Researcher: How does this antibody Fv sit on its target, an OsmC family protein from Actinomycetes?

Target: MGYAACFGTTLALLGQRGKLRADDAEIDSSVTLIPTDGGRFELGVDLRISLPSVTGEQAVGLVETAHQICPYSNATRGNIDVTLVVNGTRL

Starting design: VH: QVQLVQSGAEVKKPGSSVKVSCKASGYTLTSLFMHWVRQAPGQGLEWMGWIQPDLLVAQYNEKFKGRVTITADKSTSTAYMELSSLRSEDTAVYYCARGSMSLAYWGQGTTVTVSS VL: DIQMTQSPSSLSASVGDRVTITCKASQNIHSELAWYQQKPGKAPKSLISSANTLQSGVPSRFSGSGSGTDFTLTISSLQPEDFATYFCQQYLQSPSTFGQGTKVEIK

Here is the predicted structure of the unmutated complex.
């Protein structure tokens, strides 16, 4: 899926900038159909990010920053409810 | 317990610049965002921007683009906000605030007065 | 920009009253809303994030509800220390924006 791949690329770029290894990130995505009024659907997205080489607050900082600058995050902001989990911690 | 201690009050002339500091203690500056928010006398709150100190990535309110620079120094756990080309309407209390995108901890505020 | 509209702009209430303050967003912000308390001459204090998550050390008489565009802050039993101005903030989209505030005064 394009979102997970884009997010992973963004993490890798930010990792290079911050001298943190983030190119080994693994992202599990899941998509939920949410019924709305009028018989239509919206999307909910969960991104579960594993950063094996980055821990604690640095991993949170990387993922939160990526969510602010990732093109897919910016394109979906306000439409899709996105939930982020990094190394087991929901943001 | 997180504490944010800001530099003291400033009186400035129109056209000059001000640089306000915000020193964090009780945690590392590098892991969360440092935001800047101002409040003109008798007015509401206005978000100016944030910096992620570990990555040195910043985002600004477009209203201030070109006049605001937000920086951080990890070695001193201090963030800075510099506002240039000051006008009388920039008179406000300037707060730093720490958190994710919501603002969990706030500095005491720095009063900046811009007058001729 | 997402505009945040609070109502009422001010209210007077007695100790022990239930107080409600509303905040409306000009567009869907999901649950990316926070509430702050500010006393005169002081910095704001965080009360609630994510629309309904009470911050550490905040009394349980404070609660938040809502999602989408309509949000409410409730003080179940007003106390003397609750006289303040309350602000909502959306943090879904840049620029983050605040409501203009609701001043709570004691009768």
């Amino acid at each position: 899926m394009g979102y997970a791949a884009c997010f992973g690329t963004t993490l890798a770029l930010l990792g290079q900038r911050g001298k943190l290894r983030a190119d080994d990130a693994e992202i599990d995505s899941s998509v939920t159909l949410i019924p709305t009024d009028g018989g239509r659907f919206e999307l909910g997205v969960d991104l579960r990010i594993s950063l094996p080489s980055v821990t604690g607050e640095q991993a949170v900082g990387l993922v939160e920053t990526a969510h602010q600058i990732c093109p897919y995050s910016n394109a979906t902001r306000g439409n899709i409810d996105v939930t982020l989990v990094v190394n087991g911690t929901r943001l | 317990q997180v504490q944010l201690v800001q530099s003291g009050a400033e009186v400035k002339k129109p056209g000059s610049s001000v640089k306000v500091s915000c020193k964090a203690s009780g945690y590392t500056l590098t892991s969360l965002f440092m935001h800047w928010v101002r409040q003109a006398p008798g007015q509401g709150l206005e978000w100016m921007g944030w910096i992620q100190p570990d990555l040195l990535v910043a985002q600004y309110n477009e209203k201030f683009k070109g006049r605001v620079t937000i920086t951080a120094d990890k070695s001193t756990s201090t963030a800075y906000m510099e506002l240039s080309s000051l006008r009388s309407e920039d008179t406000a209390v300037y707060y730093c605030a720490r958190g994710s995108m919501s603002l969990a901890y706030w500095g005491q505020g720095t009063t900046v007065t811009v007058s001729s | 920009d997402i505009q945040m509209t609070q109502s009422p702009s001010s209210l007077s209430a007695s100790v022990g009253d239930r107080v409600t303050i509303t905040c409306k967003a000009s567009q869907n912000i999901h649950s990316e809303l926070a509430w702050y308390q500010q006393k005169p001459g002081k910095a704001p204090k965080s009360l609630i994030s994510s629309a309904n998550t009470l911050q550490s050390g905040v009394p349980s008489r404070f609660s938040g509800s809502g999602s989408g565009t309509d949000f409410t802050l409730t003080i179940s039993s007003l106390q003397p220390e609750d006289f303040a101005t309350y602000f909502c903030q959306q943090y879904l989209q840049s620029p983050s924006t605040f409501g203009q505030g609701t001043k709570v005064e004691i009768k």

Modeller: Every structure and outcome here comes from computer prediction, with nothing measured in a lab. Numbering is sequential along each chain. VH covers a helical surface: its F33 lies against target E64 and T65, its W50 and M101 against target Q68, its L55 against target L62 and T65, and its V57 against target R17 and T65. The backbones of VH L55 and L56 hydrogen-bond to that arginine. VL H30 meets target D81, while VL L92 and Q93 rest on target R77 in a loop.

Researcher: VH T28, in CDR-H1, has no lasting target contact. Does T28S reduce binding?

Modeller: No, predicted binding holds. Serine makes no lasting contact either, so the missing methyl probably matters little. The starting design remains the baseline, which only an improvement replaces.

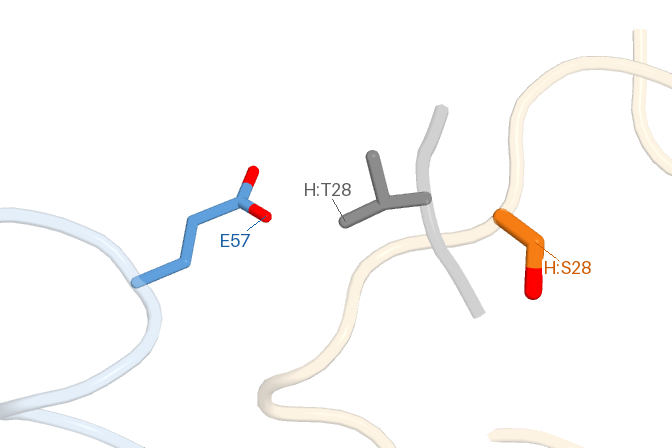
VH T28S near target E57, with the old side chain gray, the new one orange and target residues blue. Each close-up shows one of several predicted models, with close polar atoms joined by dashes; the discussion ignores those that don't recur across predictions.

Researcher: VH Q52 grazes target G61 and T65, and VH R98 grazes target E57. Do Q52I and R98G together improve recognition?

Modeller: No, predicted recognition worsens sharply. The variant cannot be placed reliably on the target, so contacts offer no explanation.

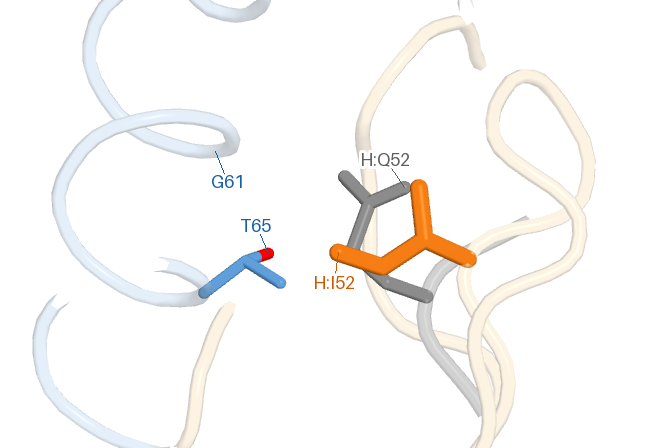
VH Q52I with target G61 and T65.

Researcher: VH S31 brushes target E57, Q58 and G61. Would S31H tighten or loosen the grip?

Modeller: Neither, by prediction. Histidine lies against target E57 and hydrogen-bonds to it, but that bond may only replace one with water. Serine stays.

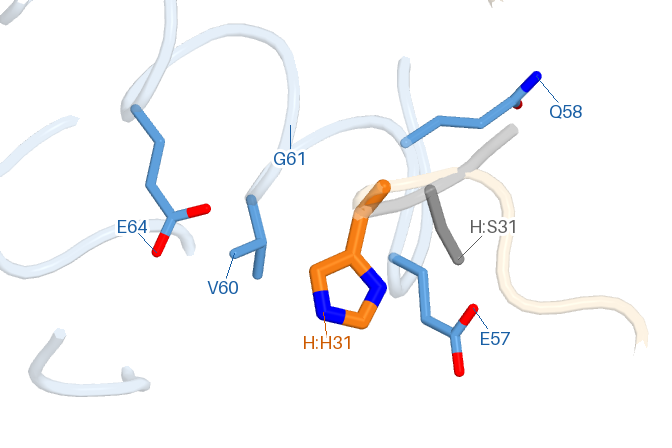
VH S31H with target E57, Q58 and G61.

Researcher: VH V57, in CDR-H2, rests on target R17 and T65. Is V57K a good or bad idea for binding?

Modeller: A bad idea; predicted binding drops steeply, with no dependable placement. A long, positive lysine plausibly fits poorly beside the target's arginine.

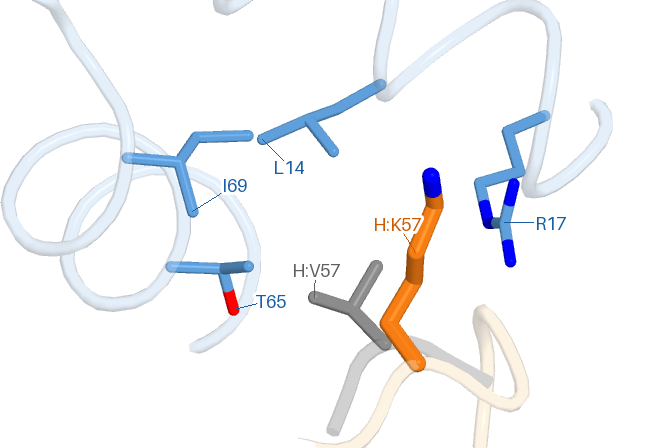
VH V57K overlaid on the baseline pose, with target R17, T65 and I69.

Researcher: VH L55 touches target L62 and T65, and VL Q93 hydrogen-bonds to the backbone of target R77. Do VH L55F and VL Q93M reduce the hold?

Modeller: No, the modelled hold becomes firmer, and both enter the baseline. Phenylalanine keeps leucine's contacts and adds target L14, G18 and L20. Methionine stays against target R77 without the hydrogen bond, and VH L56 loses its bond to target R17. The ring may fill a hydrophobic patch better, though the two changes share the credit.

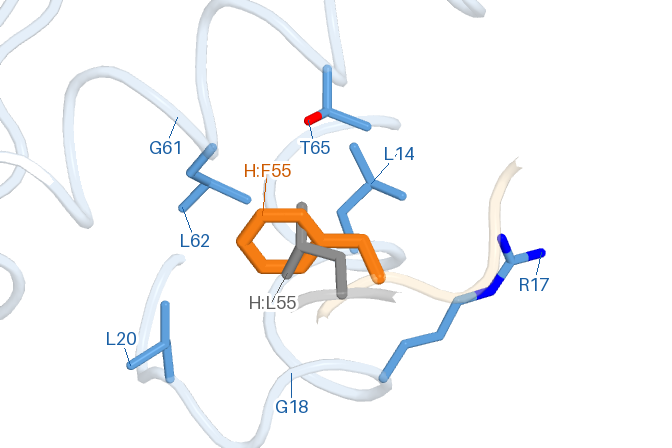
VH L55F with target L14, G18, L20, L62 and T65.

Researcher: VH S31 now sits against target Q58, and VH V57 against target T65. Do S31T and V57N reduce binding?

Modeller: Yes, predicted binding falls greatly. Threonine keeps the contact with target Q58. Asparagine trades target T65 for I69 and hydrogen-bonds to target R17, which loses its bond to the VH F55 backbone. The polar newcomer may compete for that arginine, although its effect isn't isolated.

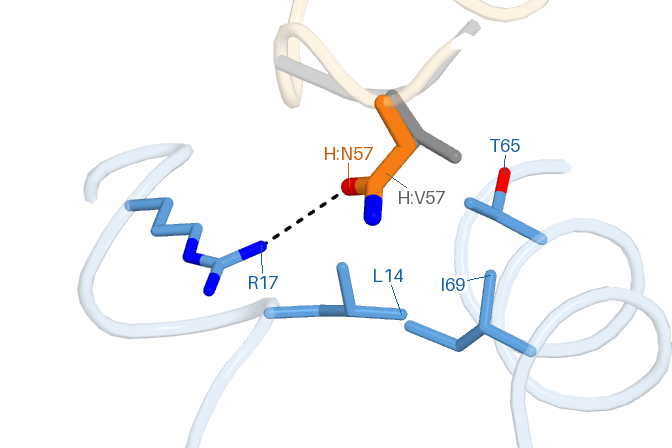
VH V57N with target R17, T65 and I69.

Researcher: VH S31 touches target Q58, VH A104 has no stable contact, and VL H30 touches target D81. Do VH S31D, VH A104D and VL H30F improve recognition?

Modeller: No, computed recognition is far worse. No trustworthy pose emerges to show which change is responsible.

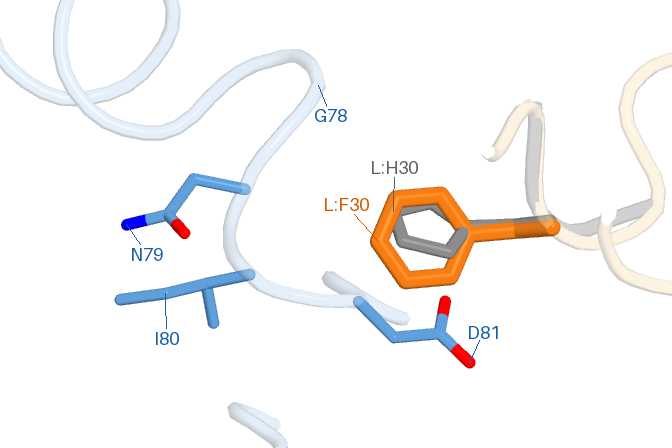
VL H30F overlaid on the baseline pose, with target G78, I80 and D81.

Researcher: VH D54 skims target R17 and G18. Would VH D54L, together with VH S31D and VL H30F, tighten or loosen the grip?

Modeller: Tighten it, by prediction, and all three join the baseline. Leucine settles on target G18 and L20, and phenylalanine spreads over target G78, I80 and D81. Aspartate contacts target E57 and Q58, despite sharing the glutamate's charge. VH L32 also gains target E57 and V60, and VH R98 forms a salt bridge with that glutamate. Added nonpolar burial plausibly helps. The previous variant's failure seems to reflect VH A104D, the absence of VH D54L, or both.

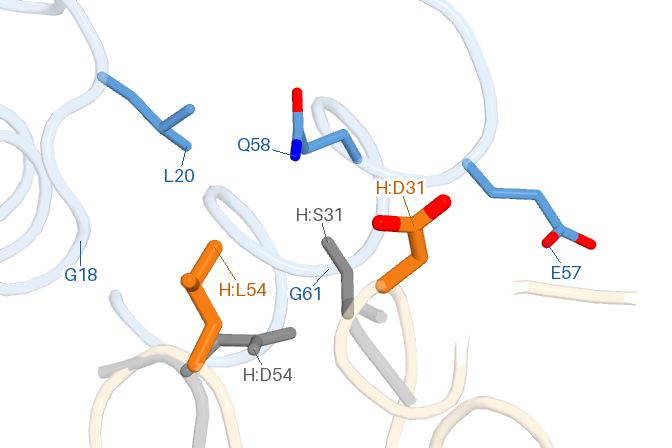
VH S31D and D54L with target G18, L20, E57 and Q58.

Researcher: VH F33 covers target E64 and T65, VH Q59 just reaches target Q68, and VL F30 covers target G78, I80 and D81. Are VH F33M, VH Q59L and VL F30L a good or bad idea?

Modeller: A bad idea; expected binding drops sharply. Methionine only grazes target T65 and Q68, VH L59 has no lasting contact, and VL L30 scarcely reaches target D81. VH D31 and L32 lose contacts too, though VH F55 gains target G61. The two flat rings probably provide coverage that their replacements cannot.

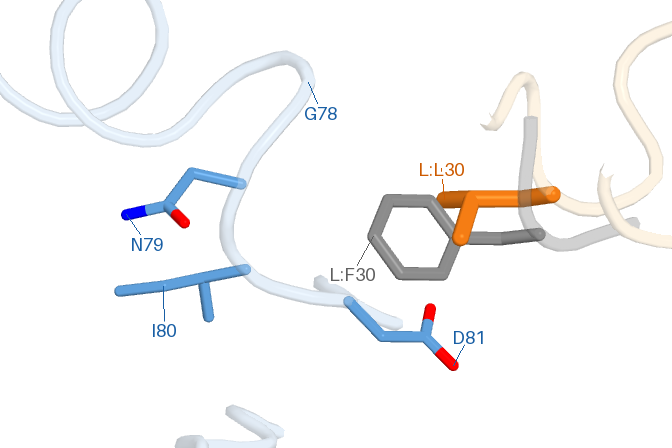
VL F30L with target G78, I80 and D81.

Researcher: VH Q52 still only brushes target G61 and T65. Does Q52L alone reduce the hold?

Modeller: Yes, the predicted hold is greatly reduced. Leucine lightly touches target T65, and so small a contact difference doesn't explain the loss. Glutamine's polar amide or shape may support the CDR-H2 loop.

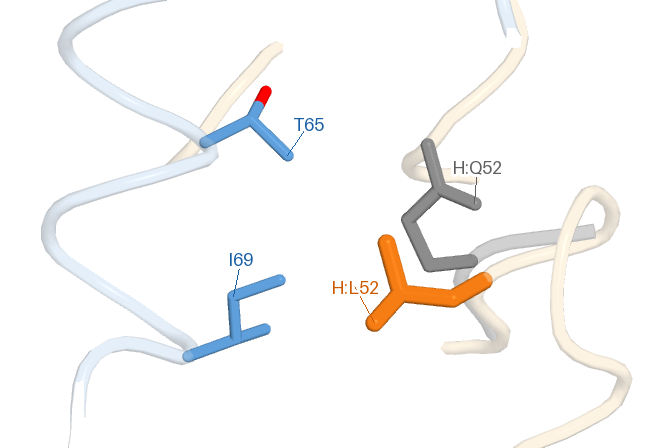
VH Q52L with target T65 and I69, the old binder overlaid on the new pose.

Researcher: VH Y27 grazes target E57, VH D31 meets target E57 and Q58, and VH F55 occupies the patch around target L14 and L62. Do Y27W, D31S and F55W reduce binding?

Modeller: Yes, they reduce predicted binding. VH W27 has no stable contact, and serine only skims the target. VH W55 adds target R17 and G61 and a hydrogen bond to the backbone of target L14, but VH V57 loses target T65. The larger ring may crowd its neighbour, or the CDR-H1 losses may dominate.

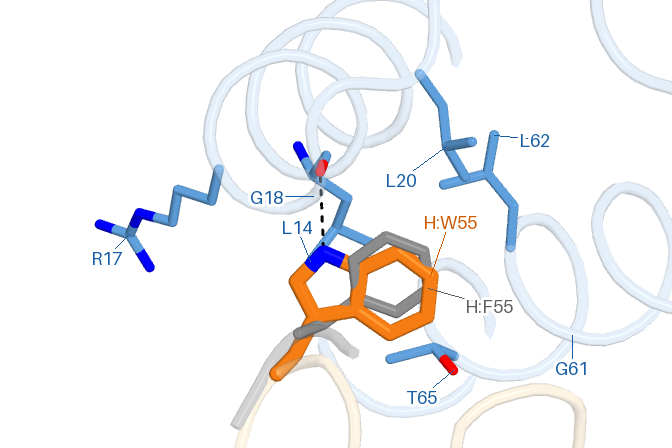
VH F55W with target L14, R17, G61, L62 and T65.

Researcher: With VH Q52 at the edge of target G61 and T65, and VH F55 in that same patch, do Q52F and F55L improve recognition?

Modeller: No, modelled recognition worsens greatly. The new ring covers target G61, L62 and T65, but leucine holds only target L14 and R17, and VH V57 again loses its contact. Relocating the ring apparently cannot make up for losing both the glutamine and the original ring.

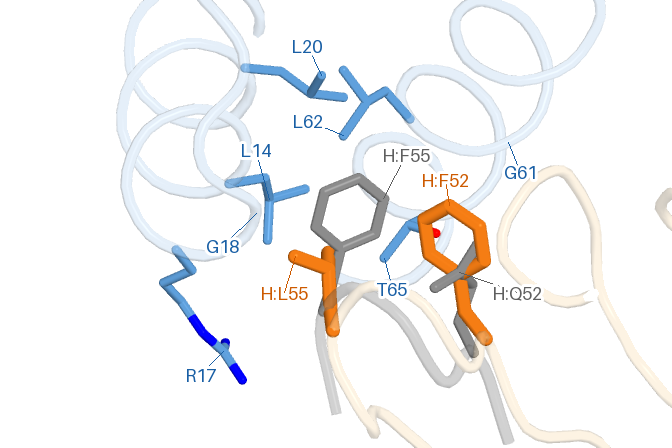
VH F55L and Q52F with target L14, R17, G61, L62 and T65.

Researcher: VH L32 lies on target E57 and V60, and VH V57 on target T65. Are L32A and V57F a good or bad idea?

Modeller: A bad idea; predicted binding falls steeply. Alanine loses leucine's contacts, VH D31 leaves target Q58, and phenylalanine meets target L14, R17 and I69 instead of T65. Either change could be responsible, but with the lysine and asparagine variants, this suggests VH position 57 suits something small and nonpolar.

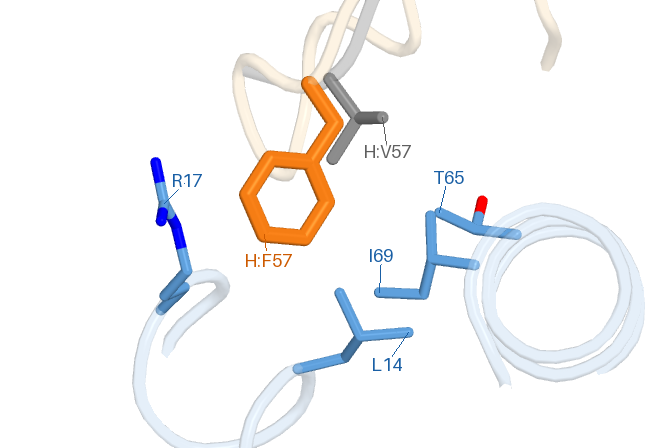
VH V57F with target L14, R17, T65 and I69.

Researcher: VH Y27 and D31 border target E57, and VL L92 rests on target R77. Would VH Y27W, VH D31L and VL L92K tighten or loosen the grip?

Modeller: Loosen it considerably, by prediction. Lysine hydrogen-bonds to the backbone of target R77, and VL M93 gains target G78. The new leucine still touches target E57, but tryptophan finds no lasting partner, VH L32 loses its contacts, and the VH R98 salt bridge breaks. Those losses probably outweigh any relief from charge repulsion.

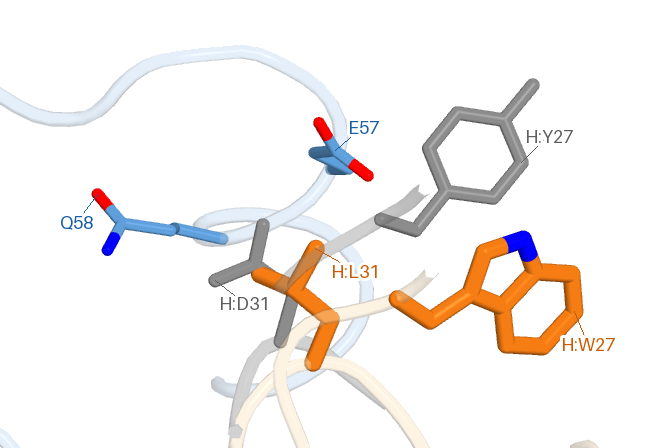
VH D31L and Y27W with target E57 and Q58.

Researcher: VL F30 spans target G78, I80 and D81, and VL M93 touches target R77. Does reverting them, with F30H and M93Q, reduce the hold?

Modeller: Yes, the computed hold is reduced. Glutamine regains its hydrogen bond to the target backbone, but histidine reaches only target D81. For this pair, nonpolar coverage seems worth more than that bond.

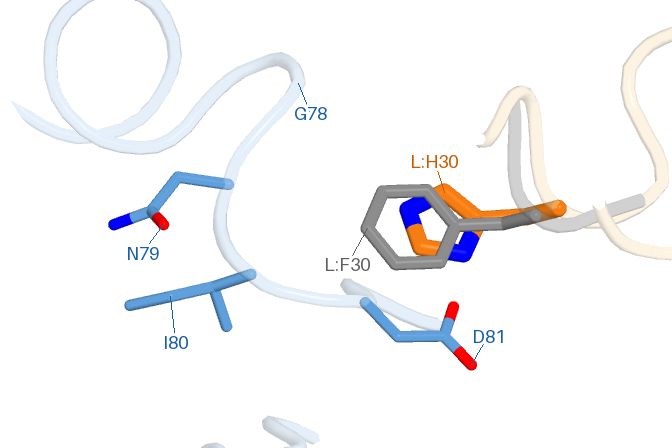
VL F30H with target G78, I80 and D81.

Researcher: VH L32 contacts target E57 and V60. Does L32H reduce binding?

Modeller: No, predicted binding holds. Histidine hydrogen-bonds to target E57, and VH F55 gains target G61. However, contact with target V60, the VH R98 salt bridge and VH D31's contact with target Q58 all disappear. The trade appears even, and leucine stays.

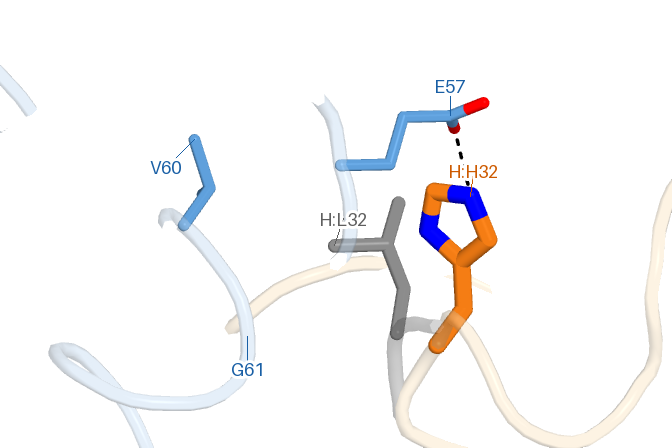
VH L32H with target E57, V60 and G61.

Researcher: VL E32, in CDR-L1, makes no consistent target contact. Does E32K improve recognition?

Modeller: Yes, predicted recognition improves, and the change is kept. Lysine only brushes target V82 and L91, while VH M101 gains target E64. Such light contacts explain little; reversing the charge may suit a surface bearing the target's acidic E64 and D81.

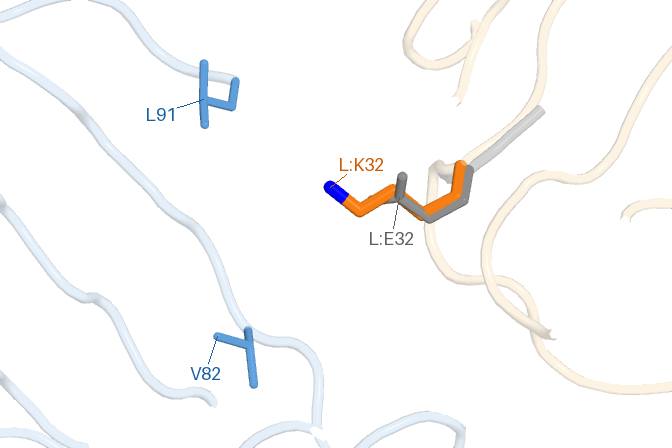
VL E32K with target V82 and L91.

Researcher: Which design is best overall?

Modeller: The one carrying VH S31D, D54L and L55F with VL H30F, E32K and Q93M. It is predicted to bind far better than the start, with a confidently modelled interface.

Final design: VH: QVQLVQSGAEVKKPGSSVKVSCKASGYTLTDLFMHWVRQAPGQGLEWMGWIQPLFLVAQYNEKFKGRVTITADKSTSTAYMELSSLRSEDTAVYYCARGSMSLAYWGQGTTVTVSS VL: DIQMTQSPSSLSASVGDRVTITCKASQNIFSKLAWYQQKPGKAPKSLISSANTLQSGVPSRFSGSGSGTDFTLTISSLQPEDFATYFCQQYLMSPSTFGQGTKVEIK

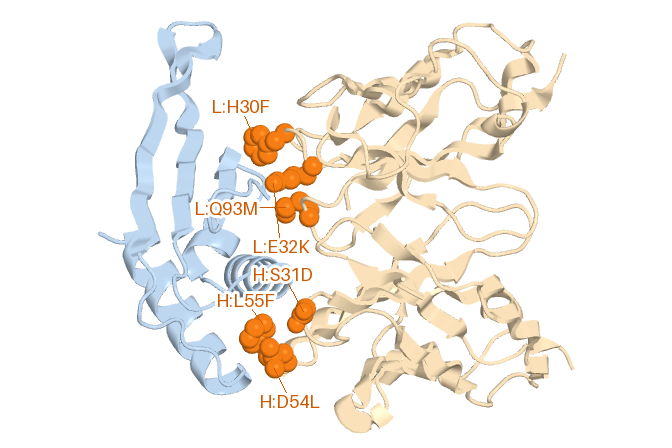
The whole final complex, with the target pale blue, the binder pale orange and side chains that differ from the start as orange spheres.

Researcher: What does this target want from a binder?

Modeller: The predictions favor nonpolar coverage of two patches, though much of the evidence comes from combined changes. Around target L14, G18, L20 and L62, they favor leucine at VH 54 and phenylalanine at VH 55. Along target R77 to D81, they favor phenylalanine at VL 30, with VL L92 and M93 against the arginine. Between the patches, the large hydrophobic VH F33, W50 and M101 cover target E64, T65 and Q68. Positive charge appears useful at VL 32 and at VH R98, which pairs with target E57, while VH 32 accepts leucine or histidine.

They argue against hydrophobic replacements for VH Q52, against charged, polar or bulky side chains in place of VH V57, and, less certainly, against removing the interface phenylalanines or putting aspartate at VH 104. An extra hydrogen bond is not enough to raise predicted affinity, especially when it costs existing contacts.